The target is a DUF3800 domain-containing protein from Pseudonocardiaceae.

Target sequence: MHMFVDESERGSYLLAATLLPPHSLHLTRTAMREMLPAGCRRLHFKTERDSSRRLIASKLVRSGHPAYVYQGRGPSELVRAILLERLVTDAIDNGVTRLVLDSRDATANSRDRQTIGVHTKAHAAGLIYEHIESWTEPALWISDAVAWCHGAGGDWKRRISPMVAAVTDIGTAKSAKPRQRPSGRAPGLTSSP

Starting minibinder sequence: MREFELTFDDIASSETVARSALLIARRYVIRNGYEVVAAEIRRHRDGRLSVAVIYRRRRRRRR

The predicted pose of the binder on its target:
């Protein structure tokens, strides 16, 4: 099995993972490319019109590919690392041999490699993982759509929910109050630039 | 010496998830230039687990 991952950040940080058997990848990529708007290199749900979004979401739900959502609140770097560790654990337990992540900037991709690189189960299973530019991998557009719809809430979340097999919520990370000092301010914990 | 605390209070009821979150939170604190004093999983009476990383500012580099 292969797994394709994209993120969305609206109030909560969210990872959407779509699970695909390798033998269905060619047909899936073809179907996604057929939905690509003229002049675009990738399907990006945030920039689509609502009529197109409704049509695409309906087709994705009918395709029968399961998606998994991982979400939480807090500093984006920290939350992503925890969600990704959980996602990789579940992926291996479900027989995933190849994990495809939507490529971001070099620093962000390096943090993902650090999270996966120390993952005991991933190492033992020989998990192959890679960061791929979304315009080169149409299967990532499925996860983009799921992330957008689930994160949007309301009717969009209801429309995509038939293909969402599970939602994992890790809750909220909070910066803490001083343990031994009355100065009142914790040092800033920030995402890397 | 001033110490501060990063917590996840709603992380999960699973020890496996809590241990993974603790390791990642500890690494996050170190990567942001702080020194970790302690890292612990806390059990609450209601069965919830929380994760806490106690940290402080690094000492200046020695000559």
């Amino acid at each position: 099995m292969h797994m394709f991952v994209d993120e969305s950040e609206r109030g909560s940080y969210l990872l959407a993972a779509t699970l695909l058997p390798p033998h269905s990848l060619h047909l899936t990529r073809t179907a996604m490319r057929e939905m690509l708007p003229a002049g675009c290199r990738r399907l990006h749900f945030k920039t689509e019109r609502d009529s197109s979004r409704r049509l695409i979401a309906s087709k994705l739900v009918r395709s029968g590919h399961p998606a998994y959502v991982y979400q939480g609140r807090g500093p984006s770097e920290l939350v992503r690392a925890i969600l990704l560790e959980r996602l990789v654990t579940d992926a291996i337990d479900n027989g995933v041999t190849r994990l495809v992540l939507d490529s971001r900037d070099a620093t962000a991709n390096s943090r993902d490699r650090q999270t996966i690189g120390v993952h005991t189960k991933a190492h033992a299973a020989g998990l192959i993982y890679e960061h791929i530019e979304s315009w080169t991998e149409p299967a990532l557009w499925i996860s983009d759509a799921v992330a957008w719809c689930h994160g949007a809430g309301g009717d969009w979340k209801r429309r995509i929910s038939p293909m969402v097999a599970a939602v994992t919520d890790i809750g909220t990370a909070k910066s803490a109050k001083p343990r031994q000092r009355p100065s009142g301010r914790a040092p800033g914990l920030t995402s890397s630039p | 010496m001033r110490e501060f605390e990063l917590t996840f209070d709603d992380i999960a009821s699973s020890e496996t998830v809590a241990r993974s979150a603790l390791l990642i939170a500890r690494r996050y604190v170190i990567r942001n230039g702080y020194e970790v004093v302690a890292a612990e999983i806390r059990r609450h009476r209601d069965g919830r687990l929380s994760v806490a990383v106690i940290y402080r500012r690094r000492r200046r580099r020695r000559r």

All structures and binding outcomes described here come from computation rather than measurement.

## Trial 1: Binder position 31

The first substitution puts tyrosine in place of Arg31, in the binder's first helix. The arginine forms a salt bridge with target Glu77 and a hydrogen bond with Gln114, although it also lies near the like-charged Arg111.

Predicted binding is reduced, and the starting design remains the current lead. The variant cannot be placed reliably on the target. Losing the charge pair may contribute, since a neutral tyrosine cannot supply it.

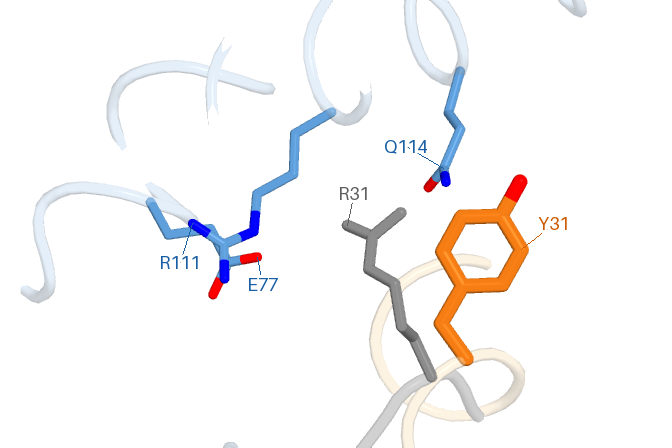
Tyrosine (orange) in place of binder Arg31 (gray), with target Glu77, Arg111 and Gln114 (blue). Here and below, any dashes link polar atoms that lie close in one sampled model; a bond that most other predictions lack is treated as absent in the text.

## Trial 2: Binder position 54

Tyrosine is tried in place of Ile54, a residue of the binder's third strand that rests against target Arg179.

The variant underperforms the current lead in silico and is set aside. No dependable binding geometry emerges, so the cause is uncertain, though a long aromatic side chain may fit this strand position less well than a compact, branched one.

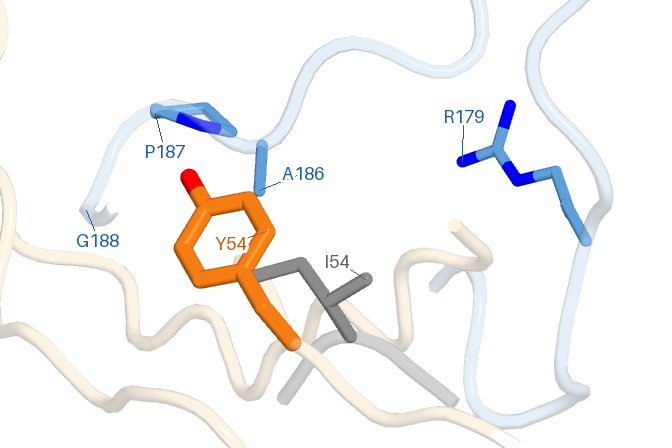
Tyrosine in place of binder Ile54, with target Arg179, Ala186, Pro187 and Gly188.

## Trial 3: Binder position 4

In the binder's first strand, tyrosine goes in place of Phe4, whose ring lies against target Pro178, Arg185, Ala186 and Pro187.

Predicted binding is improved, and this design becomes the current lead. Tyr4 only grazes target Ala176, Lys177 and Pro178. Binder Leu6 also loses contact with target Leu189, and binder Tyr34 loses a hydrogen bond to the backbone of target Gly188. The added hydroxyl may suit a partly exposed site, but the contacts do not explain the gain.

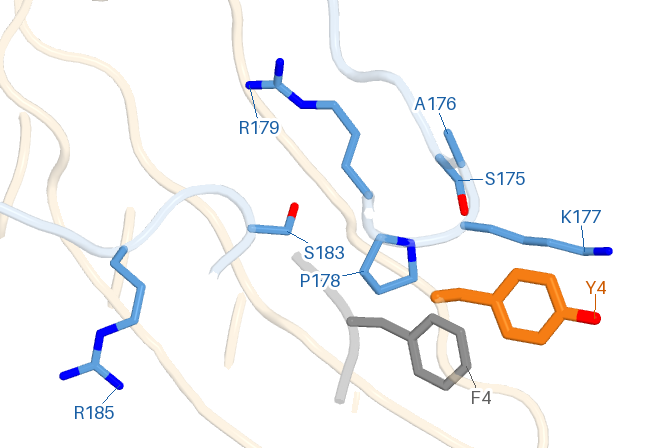
Tyrosine in place of binder Phe4, with target residues including Ala176, Lys177, Pro178 and Arg185.

## Trial 4: Binder positions 4, 9 and 24

This trial combines arginine in place of Tyr4, glutamate in place of Asp9 and proline in place of Ile24. Tyr4 makes the light contacts just described. Asp9, in a loop, forms a backbone hydrogen bond with target Thr172 and a salt bridge with Lys174. Ile24, in the first helix, meets target Ala81, Ile82 and Glu85.

The combination is strongly disfavored by the calculation and is dropped. It yields no trustworthy arrangement of the complex. Proline is a natural suspect, because it lacks the amide hydrogen that a mid-helix residue needs, but its effect is not isolated.

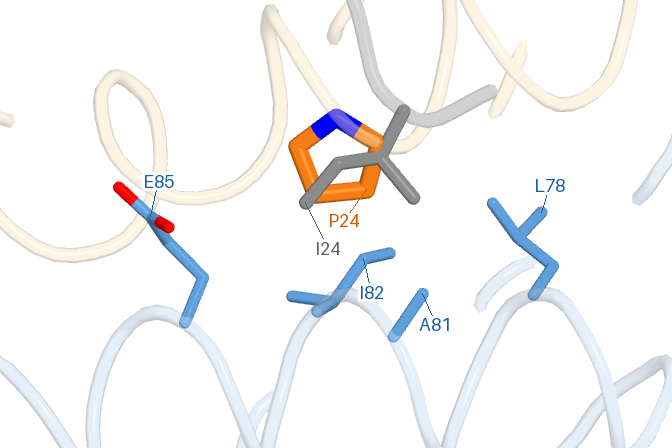
Proline in place of binder Ile24, with target Leu78, Ala81, Ile82 and Glu85.

## Trial 5: Binder position 7

Glutamine is introduced in place of Thr7, a first-strand residue whose backbone hydrogen-bonds to that of target Lys174.

Predicted binding is reduced, so threonine stays. The backbone bond survives, and binder Tyr34 even regains its bond to target Gly188. The explanation may lie within the binder: threonine, branched at its beta carbon, favors an extended strand more than glutamine does.

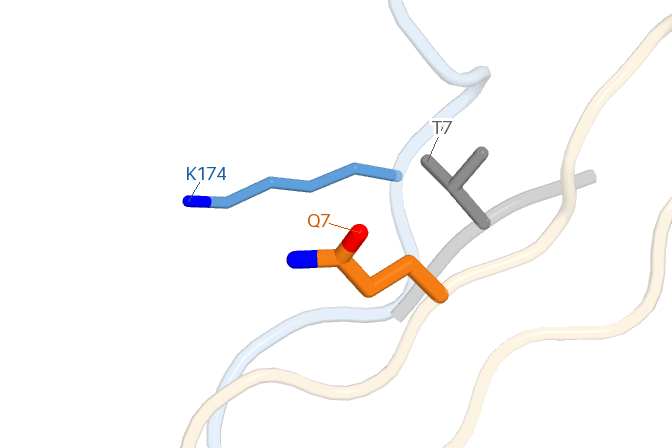
Glutamine in place of binder Thr7, with target Lys174.

## Trial 6: Binder positions 8, 42 and 54

Three strand positions change together, with leucine in place of Phe8, asparagine in place of Arg42 and tyrosine in place of Ile54. Phe8 contacts target Leu78, Ile82, Ile170, Thr172 and Ala173. Neither of the others touches the target consistently in the current lead.

This variant underperforms badly in silico and is discarded. Its position on the target is unresolved. Tyr54 is already disfavored alone in an earlier background, but the share of each substitution here is unknown.

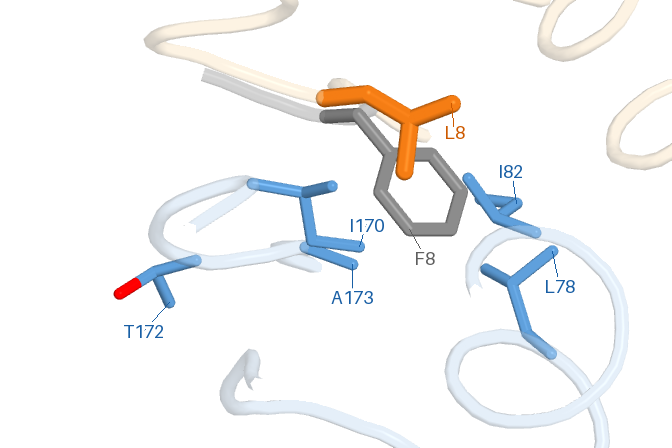
Leucine in place of binder Phe8, with target Leu78, Ile82, Ile170, Thr172 and Ala173.

## Trial 7: Binder position 25

Glutamate goes in place of Ala25, which sits in the binder's first helix and just brushes target Leu78.

Predicted binding is sharply reduced, and the current lead stands. The calculation finds no reliable binding mode. The site probably has little room, and glutamate would bring both extra bulk and a charge up against a hydrophobic surface.

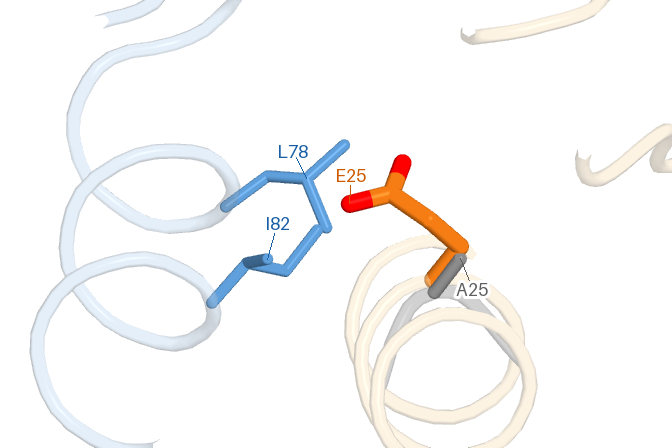
Glutamate in place of binder Ala25, with the designs superimposed and target Leu78 and Ile82 shown.

## Trial 8: Binder position 11

The substitution is tryptophan in place of Ile11, a loop residue in marginal contact with target Ile170.

The calculation disfavors it, and isoleucine is retained. Tryptophan touches Ile170 just as lightly, while the binder shifts on the target. Binder Tyr4 picks up target Ser175, but binder Phe8 and Tyr28 lose target Leu78 and Pro75, respectively. The large ring seems to disturb the fit without finding a pocket of its own.

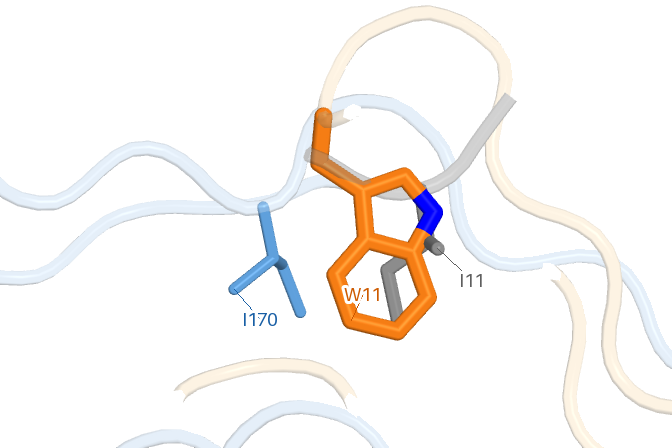
Tryptophan in place of binder Ile11, with the designs superimposed and target Ile170 shown.

## Trial 9: Binder position 8

Valine is tried in place of Phe8, the first-strand residue that reaches target Leu78, Ile82, Ile170, Thr172 and Ala173.

The variant outperforms the current lead in silico and replaces it. Val8 keeps only Ile82 and Ala173, and binder Tyr28 loses contact with target Pro75, so added contact is not the reason. Valine's preference for strands may help the binder's backbone lie alongside the target's, an advantage that the leucine tried earlier would not offer to the same degree.

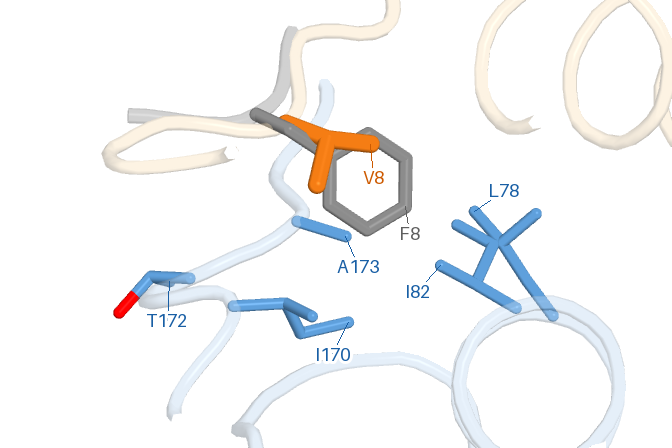
Valine in place of binder Phe8, with target Leu78, Ile82, Ile170, Thr172 and Ala173.

## Trial 10: Binder positions 3, 5 and 6

Aspartate goes in place of both Glu3 and Glu5, and arginine in place of Leu6. Glu3, just before the first strand, skims target Lys177 and Pro178. Within the strand, Glu5 forms a backbone hydrogen bond with target Ala176 and contacts Pro178, while Leu6 lies against target Leu78 and Lys174.

Predicted binding is greatly reduced, and none of the three is kept. No credible docked structure results. Aspartate is a poor strand former and arginine puts charge at a nonpolar contact, but this trial cannot separate those effects.

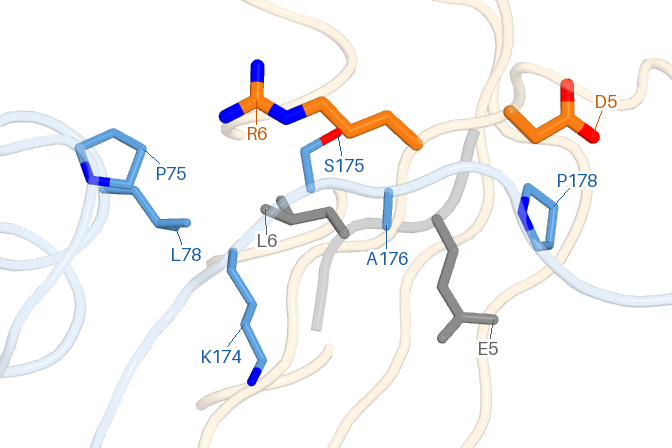
Arginine in place of binder Leu6 and aspartate in place of Glu5, with the designs superimposed and target residues including Leu78, Lys174, Ala176 and Pro178.

## Trial 11: Binder position 25

Tryptophan is placed in the first helix in place of Ala25, at the edge of contact with target Leu78.

It is heavily disfavored by the calculation, so alanine remains. The complex cannot be modelled with confidence. Since a charged and an aromatic replacement both fare poorly, limited space is the simplest inference.

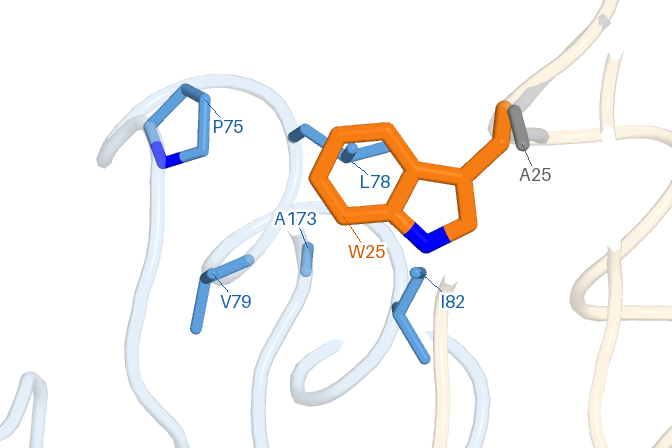
Tryptophan in place of binder Ala25, with the designs superimposed and target residues including Leu78, Val79 and Ile82.

## Trial 12: Binder position 6

Arginine in place of Leu6 is now tested alone. The leucine projects from the first strand toward target Leu78 and Lys174.

The variant falls far below the current lead in silico and is not kept. Again there is no well-defined placement, showing that this substitution suffices for a large predicted loss. Arginine probably sacrifices hydrophobic packing with Leu78 while bringing a positive charge near Lys174.

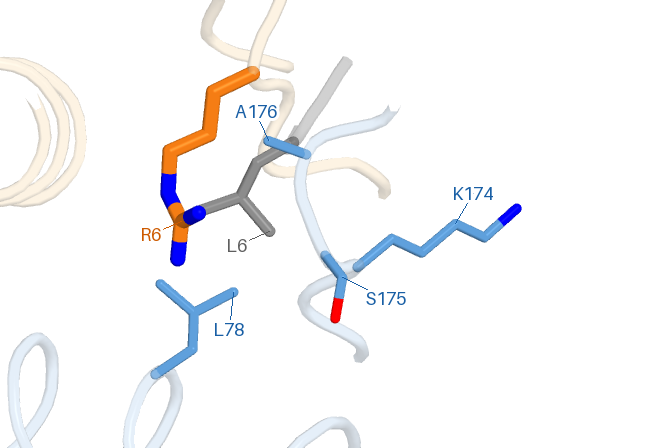
Arginine in place of binder Leu6, with target Leu78, Lys174, Ser175 and Ala176.

## Trial 13: Binder position 12

Proline goes in place of Ala12, which lies in the loop before the first helix and has no persistent contact with the target.

Predicted binding is improved, making this the current lead. Pro12 settles against target Asp169, and binder Thr16 gains a hydrogen bond, involving backbone, with target Arg86. Binder Glu5 loses its backbone bond to target Ala176, and binder Arg31 its links to target Glu77 and Gln114, so those interactions appear dispensable here. Proline may stiffen the loop in a shape that suits the target.

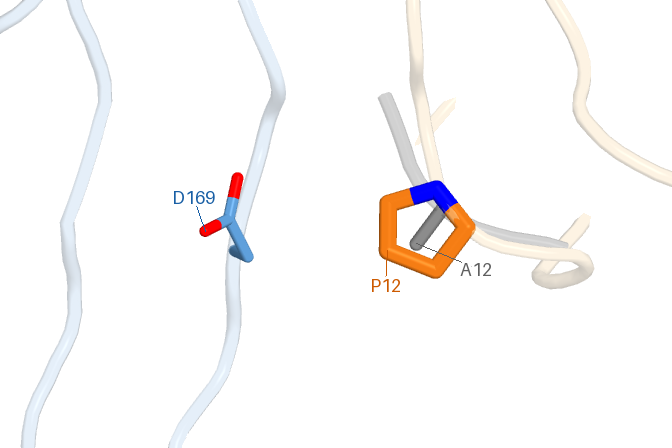
Proline in place of binder Ala12, with the designs superimposed and target Asp169 shown.

## Trial 14: Binder position 14

Aspartate is introduced in place of Ser14, another loop residue with no regular partner on the target.

Predicted binding is essentially unchanged, and the current lead keeps its serine. Aspartate finds no partner either, consistent with a solvent-facing site that accepts either small polar side chain.

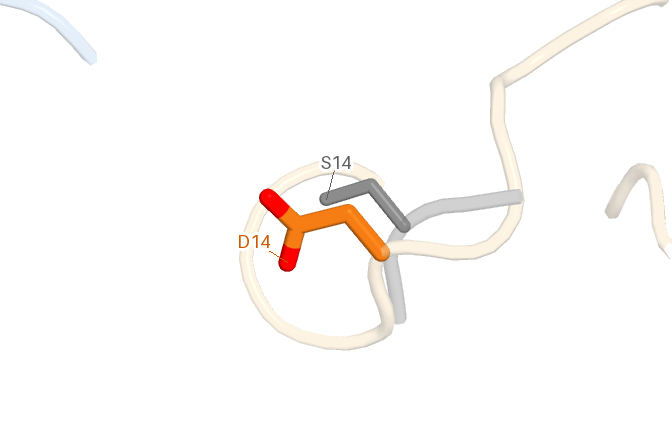
Aspartate in place of binder Ser14, with no target residue near enough to be drawn.

## Trial 15: Binder position 17

Leucine is tried in place of Val17, which lies early in the first helix against target Ile170.

The variant underperforms in silico, and valine is retained. Leucine reaches target Arg86 and Thr168 as well as Ile170, but the bond between binder Thr16 and target Arg86 disappears. The longer side chain may crowd this corner of the interface.

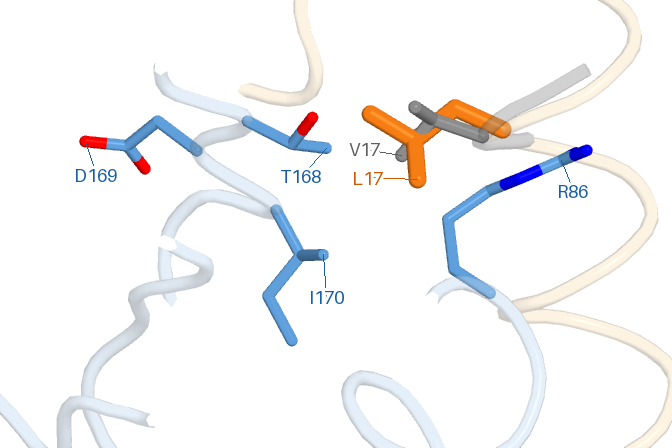
Leucine in place of binder Val17, with target Arg86, Thr168, Asp169 and Ile170.

## Trial 16: Binder position 21

Serine goes in place of Ala21, a first-helix residue whose methyl group rests on target Ile82.

Predicted binding is much reduced, leaving the current lead as it is. Serine makes only faint contact with Ile82, and binder Thr16 again loses its bond to target Arg86. A hydroxyl is probably costly here because it must shed water beside a hydrocarbon that cannot hydrogen-bond with it.

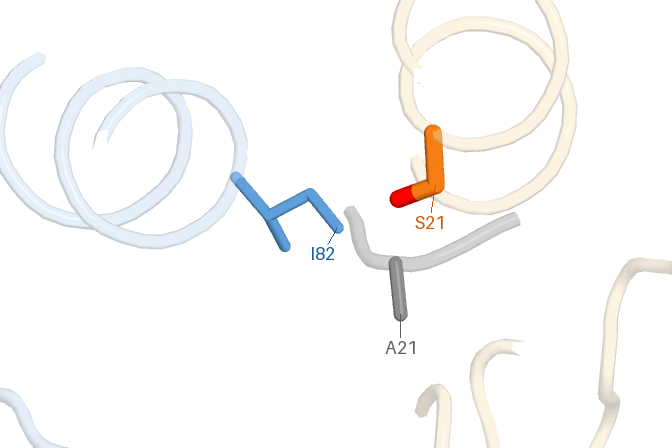
Serine in place of binder Ala21, with target Ile82.

## Trial 17: Binder positions 21, 24 and 28

The first helix receives valine in place of Ala21, valine in place of Ile24 and phenylalanine in place of Tyr28. Ala21 touches target Ile82; Ile24 meets Ala81, Ile82 and Glu85; and Tyr28 contacts Leu78, Leu189 and Ser192.

The combination is favored by the calculation and becomes the current lead. Val21 reaches target Ile170 as well as Ile82, Val24 keeps its predecessor's partners, and Phe28 lies against target Glu77 and Leu78. The binder shifts, bringing its Arg2 to target Pro178, its Glu3 into a salt bridge with target Arg179 and its Arg27 to target Val118, while its Leu6 leaves target Ser175. Redistributing nonpolar bulk may seat the helix better, though no single substitution can be credited.

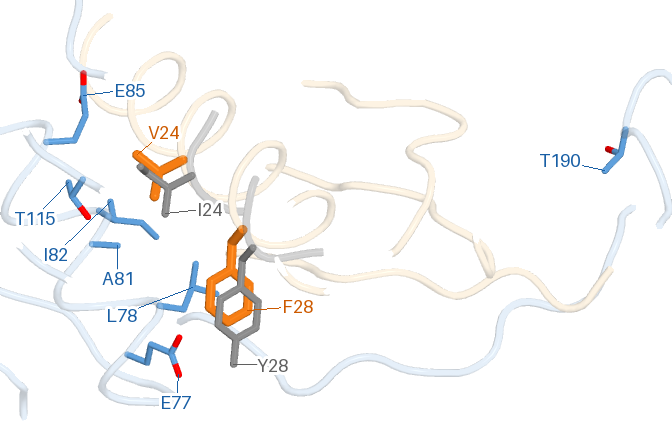
Valine in place of binder Ile24 and phenylalanine in place of Tyr28, with target residues including Glu77, Leu78, Ala81, Ile82 and Glu85.

## What the predictions favor

The design from trial 17 is the best overall, carrying Tyr4, Val8, Pro12, Val21, Val24 and Phe28. Its predicted binding is greatly improved over the start, and its interface is modelled with confidence.

Final sequence: MREYELTVDDIPSSETVARSVLLVARRFVIRNGYEVVAAEIRRHRDGRLSVAVIYRRRRRRRR

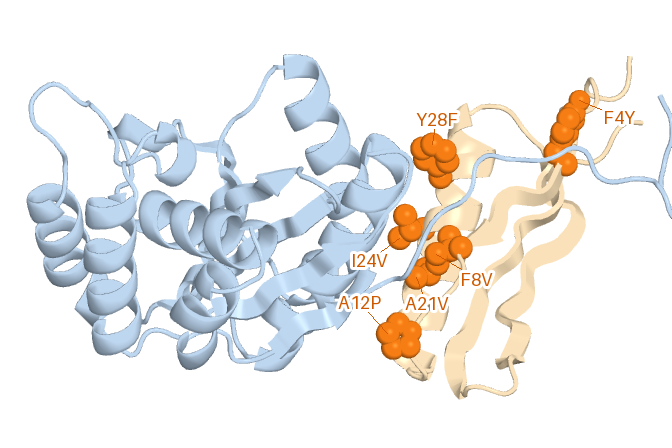
The final complex, with the target in pale blue, the binder in pale orange and side chains that differ from the start as orange spheres.

The predictions favor a binder that pairs a strand with the target's extended loop. Binder Glu3, Glu5, Thr7 and Asp9 form backbone hydrogen bonds with target Arg179, Lys177, Lys174 and Thr172, respectively, and Glu3 and Asp9 add salt bridges to Arg179 and Lys174. The preferred side chains along this binder strand are tyrosine at 4, hydrophobic leucine at 6, and beta-branched threonine and valine at 7 and 8. Proline suits the loop at 12.

The binder's helix covers target Leu78, Ala81, Ile82 and Ile170. Here the calculation favors compact nonpolar residues, with valine at 17, 21 and 24 and alanine at 25, followed by phenylalanine at 28. Binder Ser20 adds hydrogen bonds to target Glu85 and Arg86.

The predictions argue against arginine at binder position 6, a hydroxyl at 21 and bulk at 25, and less strongly against larger side chains at 7, 11, 17 and 54 or tyrosine at 31. For this target, they favor side chains that fit the space and suit the local backbone over those that simply touch more of the surface.